User: The target is acyl carrier protein from Lysinibacillus: MDIREYVLTSLQEKHEIEKLENLDELNYVEEGYVDSFGLVQFVFDLEEQFNITFSDEEMMSKDFQIVGKLIQLIEDKLSNL

The starting antibody Fv, with heavy (HC) and light (LC) chains each numbered sequentially: VH: QVQLVQSGAEVKKPGSSVKVSCKASGGNLLVFPVSWVRQAPGQGLEWMGWIFDLMGDTNYAQKFQGRVIITADESSNTAYMELNSLKSEDTAVYYCAKEEVQRVGPGSSDLVYYLAIWGQGTMVTVSS VL: DIVLTQTPLSLPVSLGDQASISCRSSQSHLHSDGNSYVHWYLQKPGQSPKLLIYKNSNRASGVPDRFSGSGSGTDFTLKISRVEAEDLGVYFCSQGGDSYPFTFGAGTKLELK

Predicted starting complex, target first:
């Protein structure tokens, strides 16, 4: 179960991700990798894949839209199980 | 147990504007879309638009495009609907509703939305 | 937009009757599972609408099992096996959401004879 690989692969299915320095700093919402309904589907995909639940507060955080911070959040949730 | 509480009734003159608020308790209103629906006296339900504040998106019914502005304030957990250039036919009860979403099935990429929780309604009367 | 046609528009009943309300859509809105979906709302006198049935047949929390929904394609039905006084009001069917408008049927008023 590779969190980073799953996240990046999921975003690449919607758009090609150019190989950029600092992919962890990518805001995948602002850069258009998901639209409004794509975000909802992505959240459900992450919750199902990793058997986790995001709170409303987590989803409303700007950090949720940043690849590296989203990965860290998932890692933190899995470590707390 | 999300509850939606709307602002009080308003009486307005033609040509003016109204702004109705919708505040949630018991959960975050703005993480999913919030719709506005109106009902003229003795009439059916008419969807006006929604806001998906998480994404910075709005969507307005064509009938109201150019007259309706739907906004949100994350810090107060409140959505707003403003209707401009009021006419007598805008006399109605205005509802906010929090949407819920369901996946079509396990592993599906498709979603179904419906209006799960409704505010109590705000009567807006437009008369000269 | 999808037009939803409800029949009847008025349904007079006696308490204890069975009741059936029809909702027909002008076209199918198929999801990836091959199904189309309708939702039902009840507006009791003097109250806001409340979700009754979602995705054709699923009862919302607290909705008694005398309410059942069914249908597919463009034809959907709400049934009440034994009407009680608290069931009186106007029933609306609905489709839509996400990137396109919600639409509603004109409503069916369930009222005492």

Model: Every structure and effect on binding described here comes from computation, not experiment.

User: What does HC R103W do in CDR-H3?

Model: HC Arg103 lies against target Phe44 and forms salt bridges with target Asp45 and Glu48. The candidate is predicted to bind far worse. It has no reliable pose, but losing the charge pairing is a likely cause.

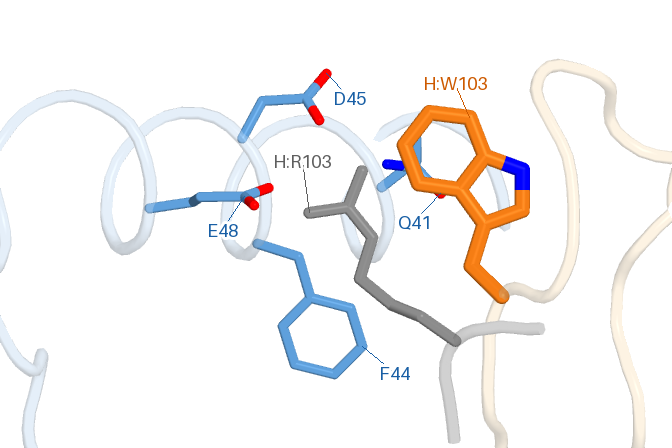
HC R103W, with the old side chain gray, the new one orange, and target Gln41, Phe44, Asp45 and Glu48 blue. Each close-up shows one of several predicted models, with close polar atoms joined by dashes; a bond that most other predictions lack is treated as absent in the text.

User: And HC G107V/S108R/S109I, in the same loop?

Model: HC Gly107 has no stable contact, while HC Ser108's backbone hydrogen-bonds to target Gln41 and HC Ser109 rests against it. Computed binding drops sharply. The model cannot place this candidate confidently, and no single substitution can be blamed.

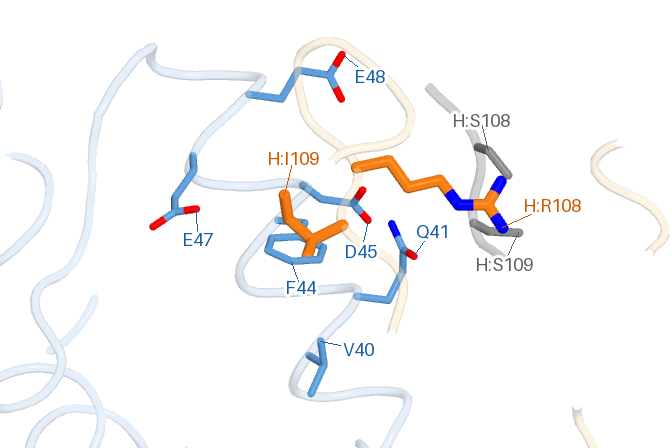
HC S108R/S109I with target Gln41, Phe44 and Glu48.

User: What about HC R103F?

Model: This removes the arginine that meets target Phe44, Asp45 and Glu48. It is predicted to be strongly deleterious. The pose is again uncertain; an aromatic ring apparently cannot replace the charge.

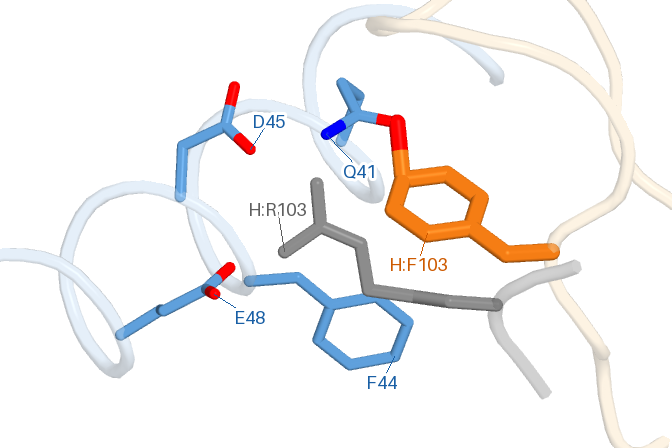
HC R103F with target Phe44, Asp45 and Glu48.

User: How does HC N28L fare in CDR-H1?

Model: HC Asn28 touches target Asp56 and makes a backbone hydrogen bond to it. Computed binding goes up, making this the best design so far. Leucine loses the bond but contacts target Asp56 and Glu57, while HC Gly107's backbone gains a bond to target Glu48. Broader packing may explain the gain.

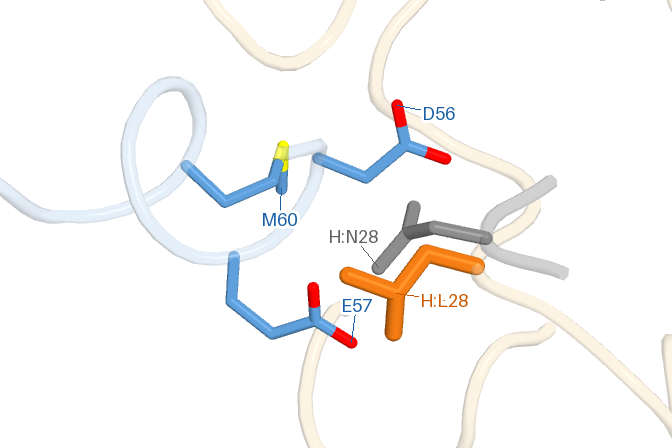
HC N28L with target Asp56, Glu57 and Met60.

User: On that background, what does HC R103H do?

Model: Here the arginine contacts target Phe44, bonds to its backbone and pairs with target Glu48. The candidate is predicted to bind worse. Histidine keeps only the Phe44 packing and, being shorter and mostly neutral, probably cannot supply the salt bridge.

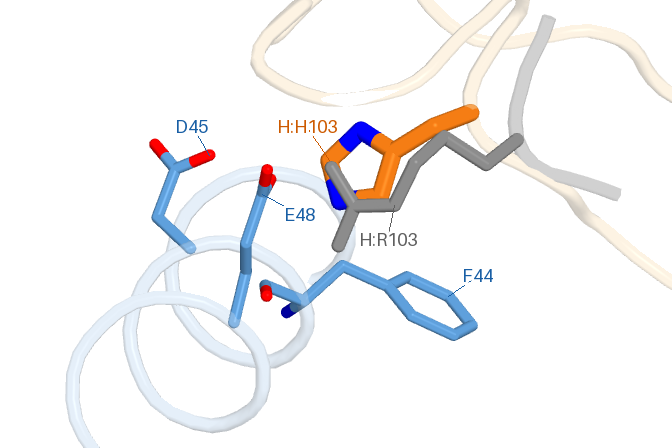
HC R103H with target Phe44, Asp45 and Glu48.

User: What about HC L30A/F32P with LC D98R?

Model: In CDR-H1, HC Leu30 grazes target Met60 and HC Phe32 meets target Val40; LC Asp98, in CDR-L3, touches target Phe37. Binding is less likely, by the model. LC Arg98 keeps its contact, but both HC positions disengage, the pose shifts and HC Leu28 loses its packing. Proline may distort the loop, though its effect is not isolated.

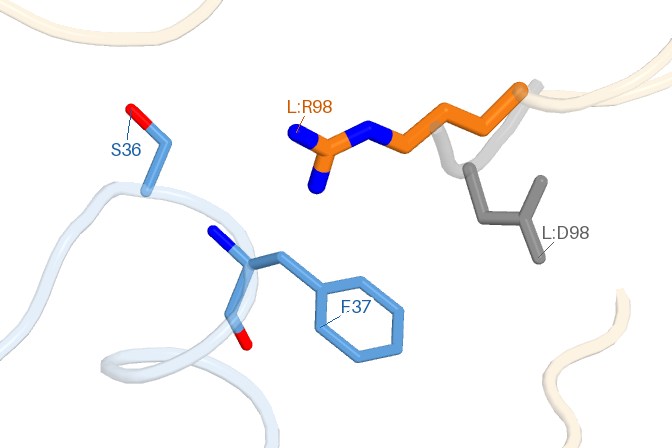
LC D98R with target Ser36 and Phe37.

User: And HC L30W/L111W?

Model: HC Leu30 brushes target Met60, and HC Leu111 in CDR-H3 covers target Val40, Gln41 and Phe44. Computed binding falls steeply. HC Trp111 keeps those partners and HC Trp30 meets target Leu39 and Met60, but the binder shifts, taking HC Leu28 and Val31 off target Asp56. The rings may be too bulky together.

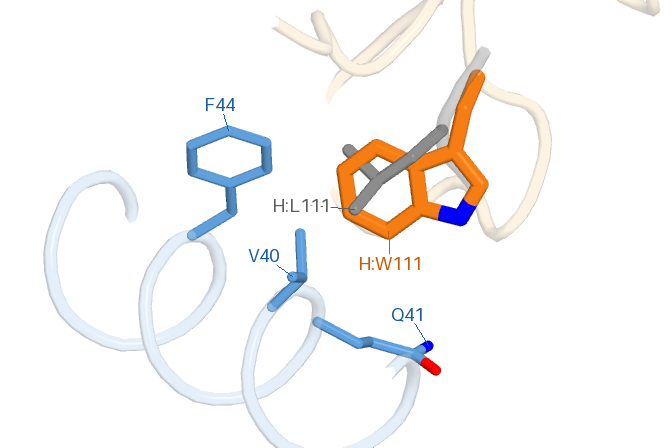
HC L111W with target Val40, Gln41 and Phe44.

User: What happens with HC V101I/Q102I in CDR-H3?

Model: HC Val101 touches target Val40 and Phe44; HC Gln102 has no lasting contact. The pair is predicted to be beneficial and is carried forward. HC Ile101 meets target Phe37 and Val40, and HC Ile102 just reaches target Phe44. Slightly more nonpolar surface plausibly suits this hydrophobic patch.

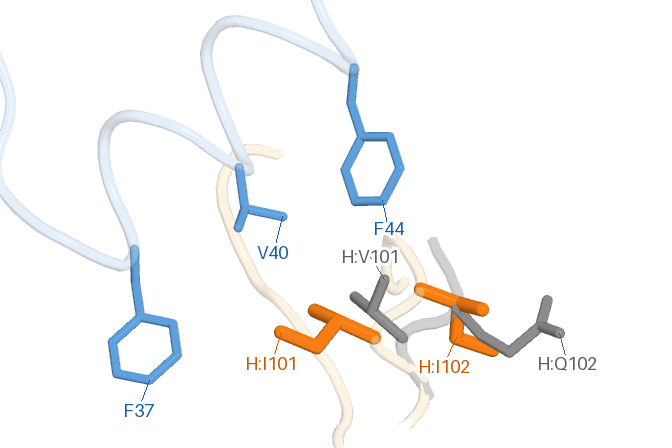
HC V101I/Q102I with target Phe37, Val40 and Phe44.

User: And HC D53H/L54I/G56D in CDR-H2?

Model: Of these, only HC Leu54 engages the target, at Leu39 and Met60. The candidate is predicted to bind better and becomes the best design so far. HC Ile54 keeps that packing and adds a backbone hydrogen bond to target Gln65. HC His53 grazes target Met60, HC Leu30 settles against it, and HC Asp56 makes no stable contact. A closer fit around Met60 may help, although CDR-H3's hydrogen bonds also rearrange.

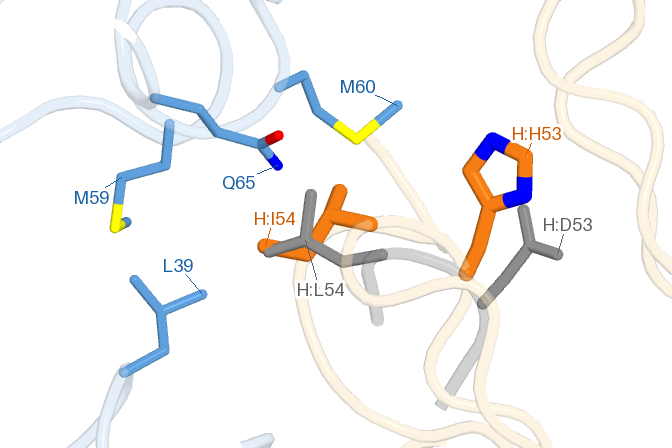
HC D53H/L54I with target Leu39, Met60 and Gln65.

User: How about HC L28D/F32I/R103N?

Model: HC Leu28 now touches target Asp56, Glu57 and Met60, HC Phe32 meets target Met59, and HC Arg103 engages target Gln41, Phe44, Asp45 and Glu48. Computed binding goes down. HC Asp28 sits near target Asp56, HC Ile32 loses contact, and HC Asn103 keeps only Phe44. Like-charge repulsion and lost salt bridges could both contribute.

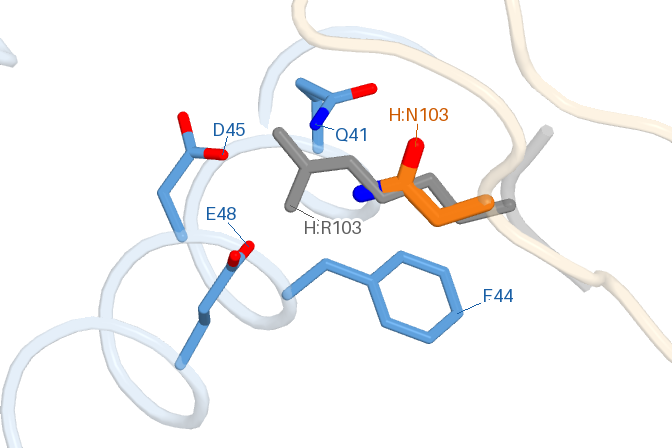
HC R103N with target Gln41, Phe44, Asp45 and Glu48.

User: What about HC M55L with LC S99G?

Model: HC Met55 in CDR-H2 nestles among target Val29, Asp35, Ser36 and Leu39; LC Ser99 in CDR-L3 has no regular partner. The model makes binding far less likely. Leucine retains only Ser36 and Leu39, LC Gly99 skims target Phe37, and HC Asp57 loses its hydrogen bond to target Ser36. Branched leucine may fit less well than flexible methionine.

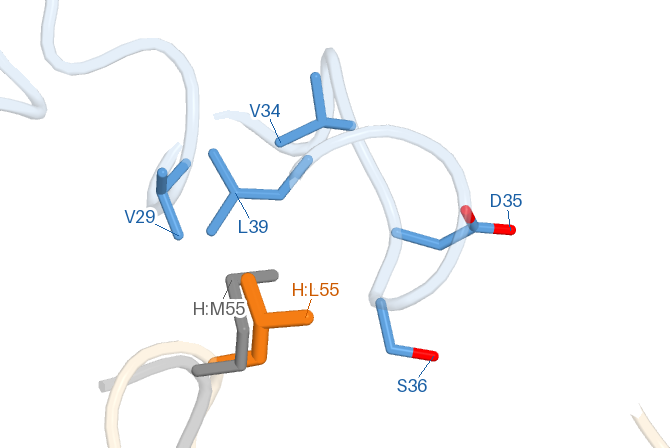
HC M55L with target Val29, Asp35, Ser36 and Leu39.

User: And HC L28N/I54R/S108M?

Model: HC Leu28 contacts target Asp56, Glu57 and Met60, HC Ile54 meets target Leu39, Met60 and Gln65, and HC Ser108 is now unengaged. The combination is predicted to be strongly deleterious. HC Asn28 keeps only Met60, HC Arg54 trades Leu39 for target Met59, and HC Met108 reaches target Phe37 and Gly38. Undoing HC N28L probably contributes, as may placing a charge on a hydrophobic patch.

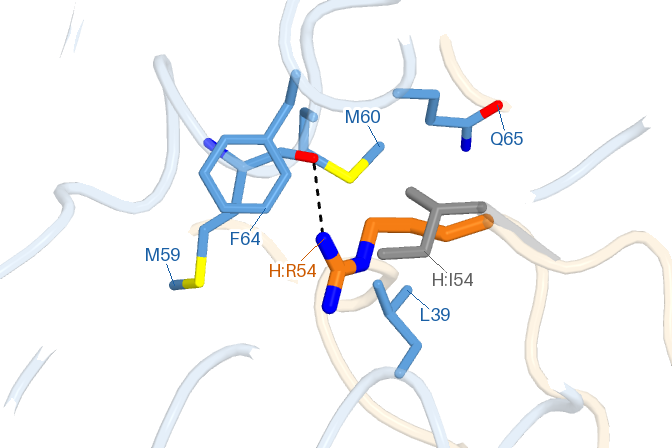
HC I54R with target Leu39, Met59, Met60 and Gln65.

User: What does HC M55L do alone?

Model: The methionine touches target Val29, Asp35, Ser36 and Leu39. Predicted binding is worse. Leucine loses Asp35, suggesting that methionine's reach matters. The larger drop earlier suggests LC S99G adds harm in that pairing.

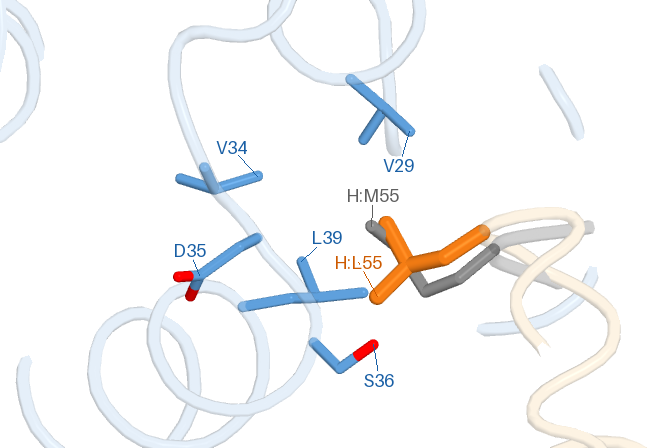
HC M55L with target Val29, Asp35, Ser36 and Leu39.

User: And HC S108L?

Model: HC Ser108 has no persistent contact. The substitution is predicted to be neutral and is not kept. Leucine reaches target Phe37 and Gln41, and the contacts do not explain why this brings no gain.

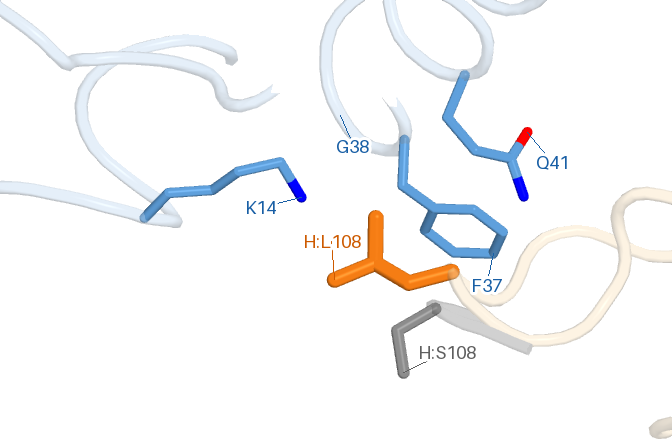
HC S108L with target Phe37 and Gln41.

User: What about HC S108I/D110T/Y113I, all in CDR-H3?

Model: HC Ser108 is free, HC Asp110 grazes target Gln41, and HC Tyr113 brushes target Phe37. Computed binding declines. HC Ile113 packs against Phe37 and the other two add nothing, while HC Arg103 and Gly107 lose hydrogen bonds to Gln41, a plausible cause.

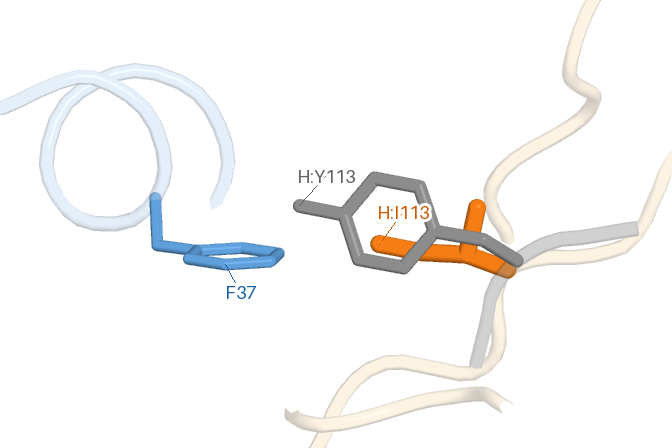
HC Y113I with target Phe37.

User: How does HC I54V/Y113H fare?

Model: HC Ile54 touches target Leu39 and Met60 and bonds to target Gln65; HC Tyr113 skims target Phe37. Predicted binding is about the same, so the best design so far stands. HC Val54 keeps only the backbone bond, HC His113 rests on Phe37, and HC Arg103 gains a bond to target Gln41's backbone. Gains and losses may cancel.

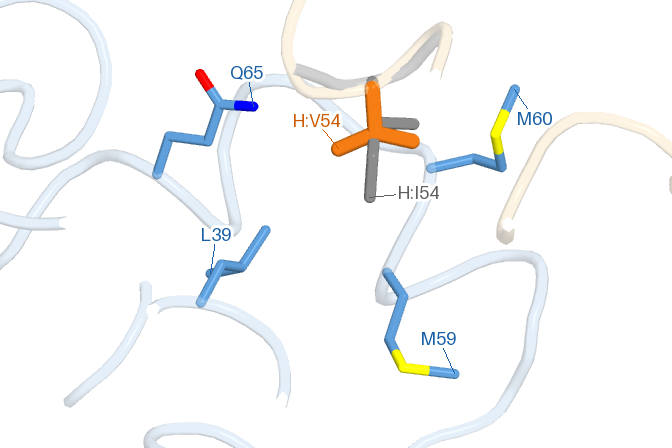
HC I54V with target Leu39, Met60 and Gln65.

User: And HC V31R/M55I/L111S?

Model: HC Val31 in CDR-H1 meets target Asp56, Met59 and Met60. HC Met55 sits among target Val29, Asp35, Ser36 and Leu39, and HC Leu111 spans target Phe37, Val40, Gln41 and Phe44. The candidate is predicted to bind far worse. No dependable pose emerges, perhaps because packing is disturbed in all three HC loops.

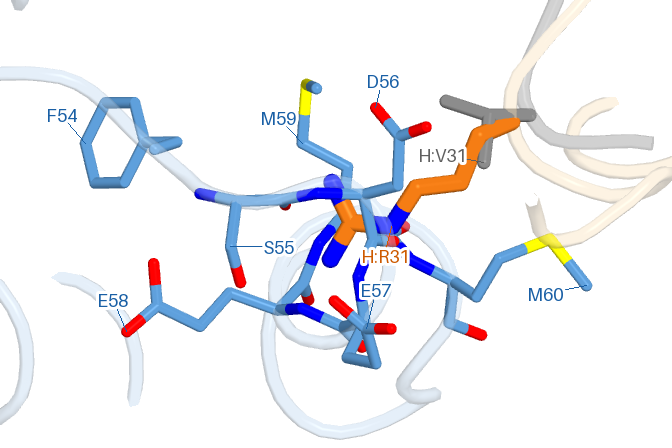
HC V31R with target Asp56, Met59 and Met60.

User: Which design is best overall?

Model: It carries HC N28L/D53H/L54I/G56D/V101I/Q102I and is predicted to bind far better than the start, with a confidently modelled interface: VH: QVQLVQSGAEVKKPGSSVKVSCKASGGLLLVFPVSWVRQAPGQGLEWMGWIFHIMDDTNYAQKFQGRVIITADESSNTAYMELNSLKSEDTAVYYCAKEEIIRVGPGSSDLVYYLAIWGQGTMVTVSS VL: DIVLTQTPLSLPVSLGDQASISCRSSQSHLHSDGNSYVHWYLQKPGQSPKLLIYKNSNRASGVPDRFSGSGSGTDFTLKISRVEAEDLGVYFCSQGGDSYPFTFGAGTKLELK

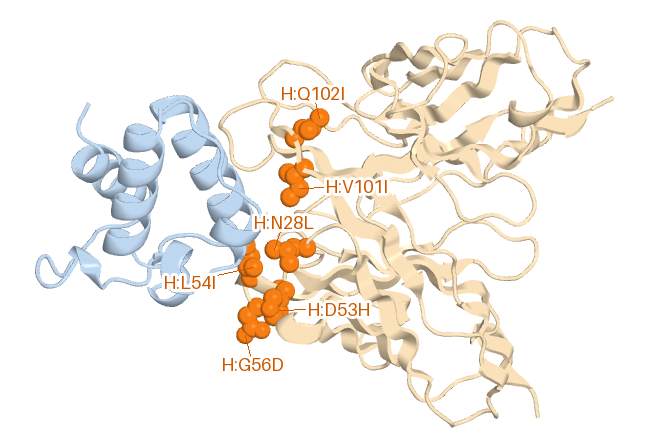
The final complex, target pale blue and binder pale orange, with side chains that differ from the start as orange spheres.

User: What does this target want from a binder?

Model: The predictions favor hydrophobic packing of moderate size beside a charged anchor. That anchor is HC Arg103, paired with target Asp45 and Glu48. Nearby, HC Ile101 and Leu111 cover target Val40 and its neighbors, and the CDR-H3 backbone hydrogen-bonds to target Gln41. Aliphatic side chains at HC 28, 30, 31 and 54 gather around target Met60, while flexible HC Met55 and hydrogen-bonding HC Asp57 hold the patch around target Ser36.

They disfavor aromatic replacements for HC Arg103 and leucine at HC 55. Less certainly, since the evidence comes from combined substitutions, they disfavor an acid near target Asp56, and tryptophan, proline or charge at the hydrophobic positions. Extra contact alone, as at HC 108, need not improve computed binding.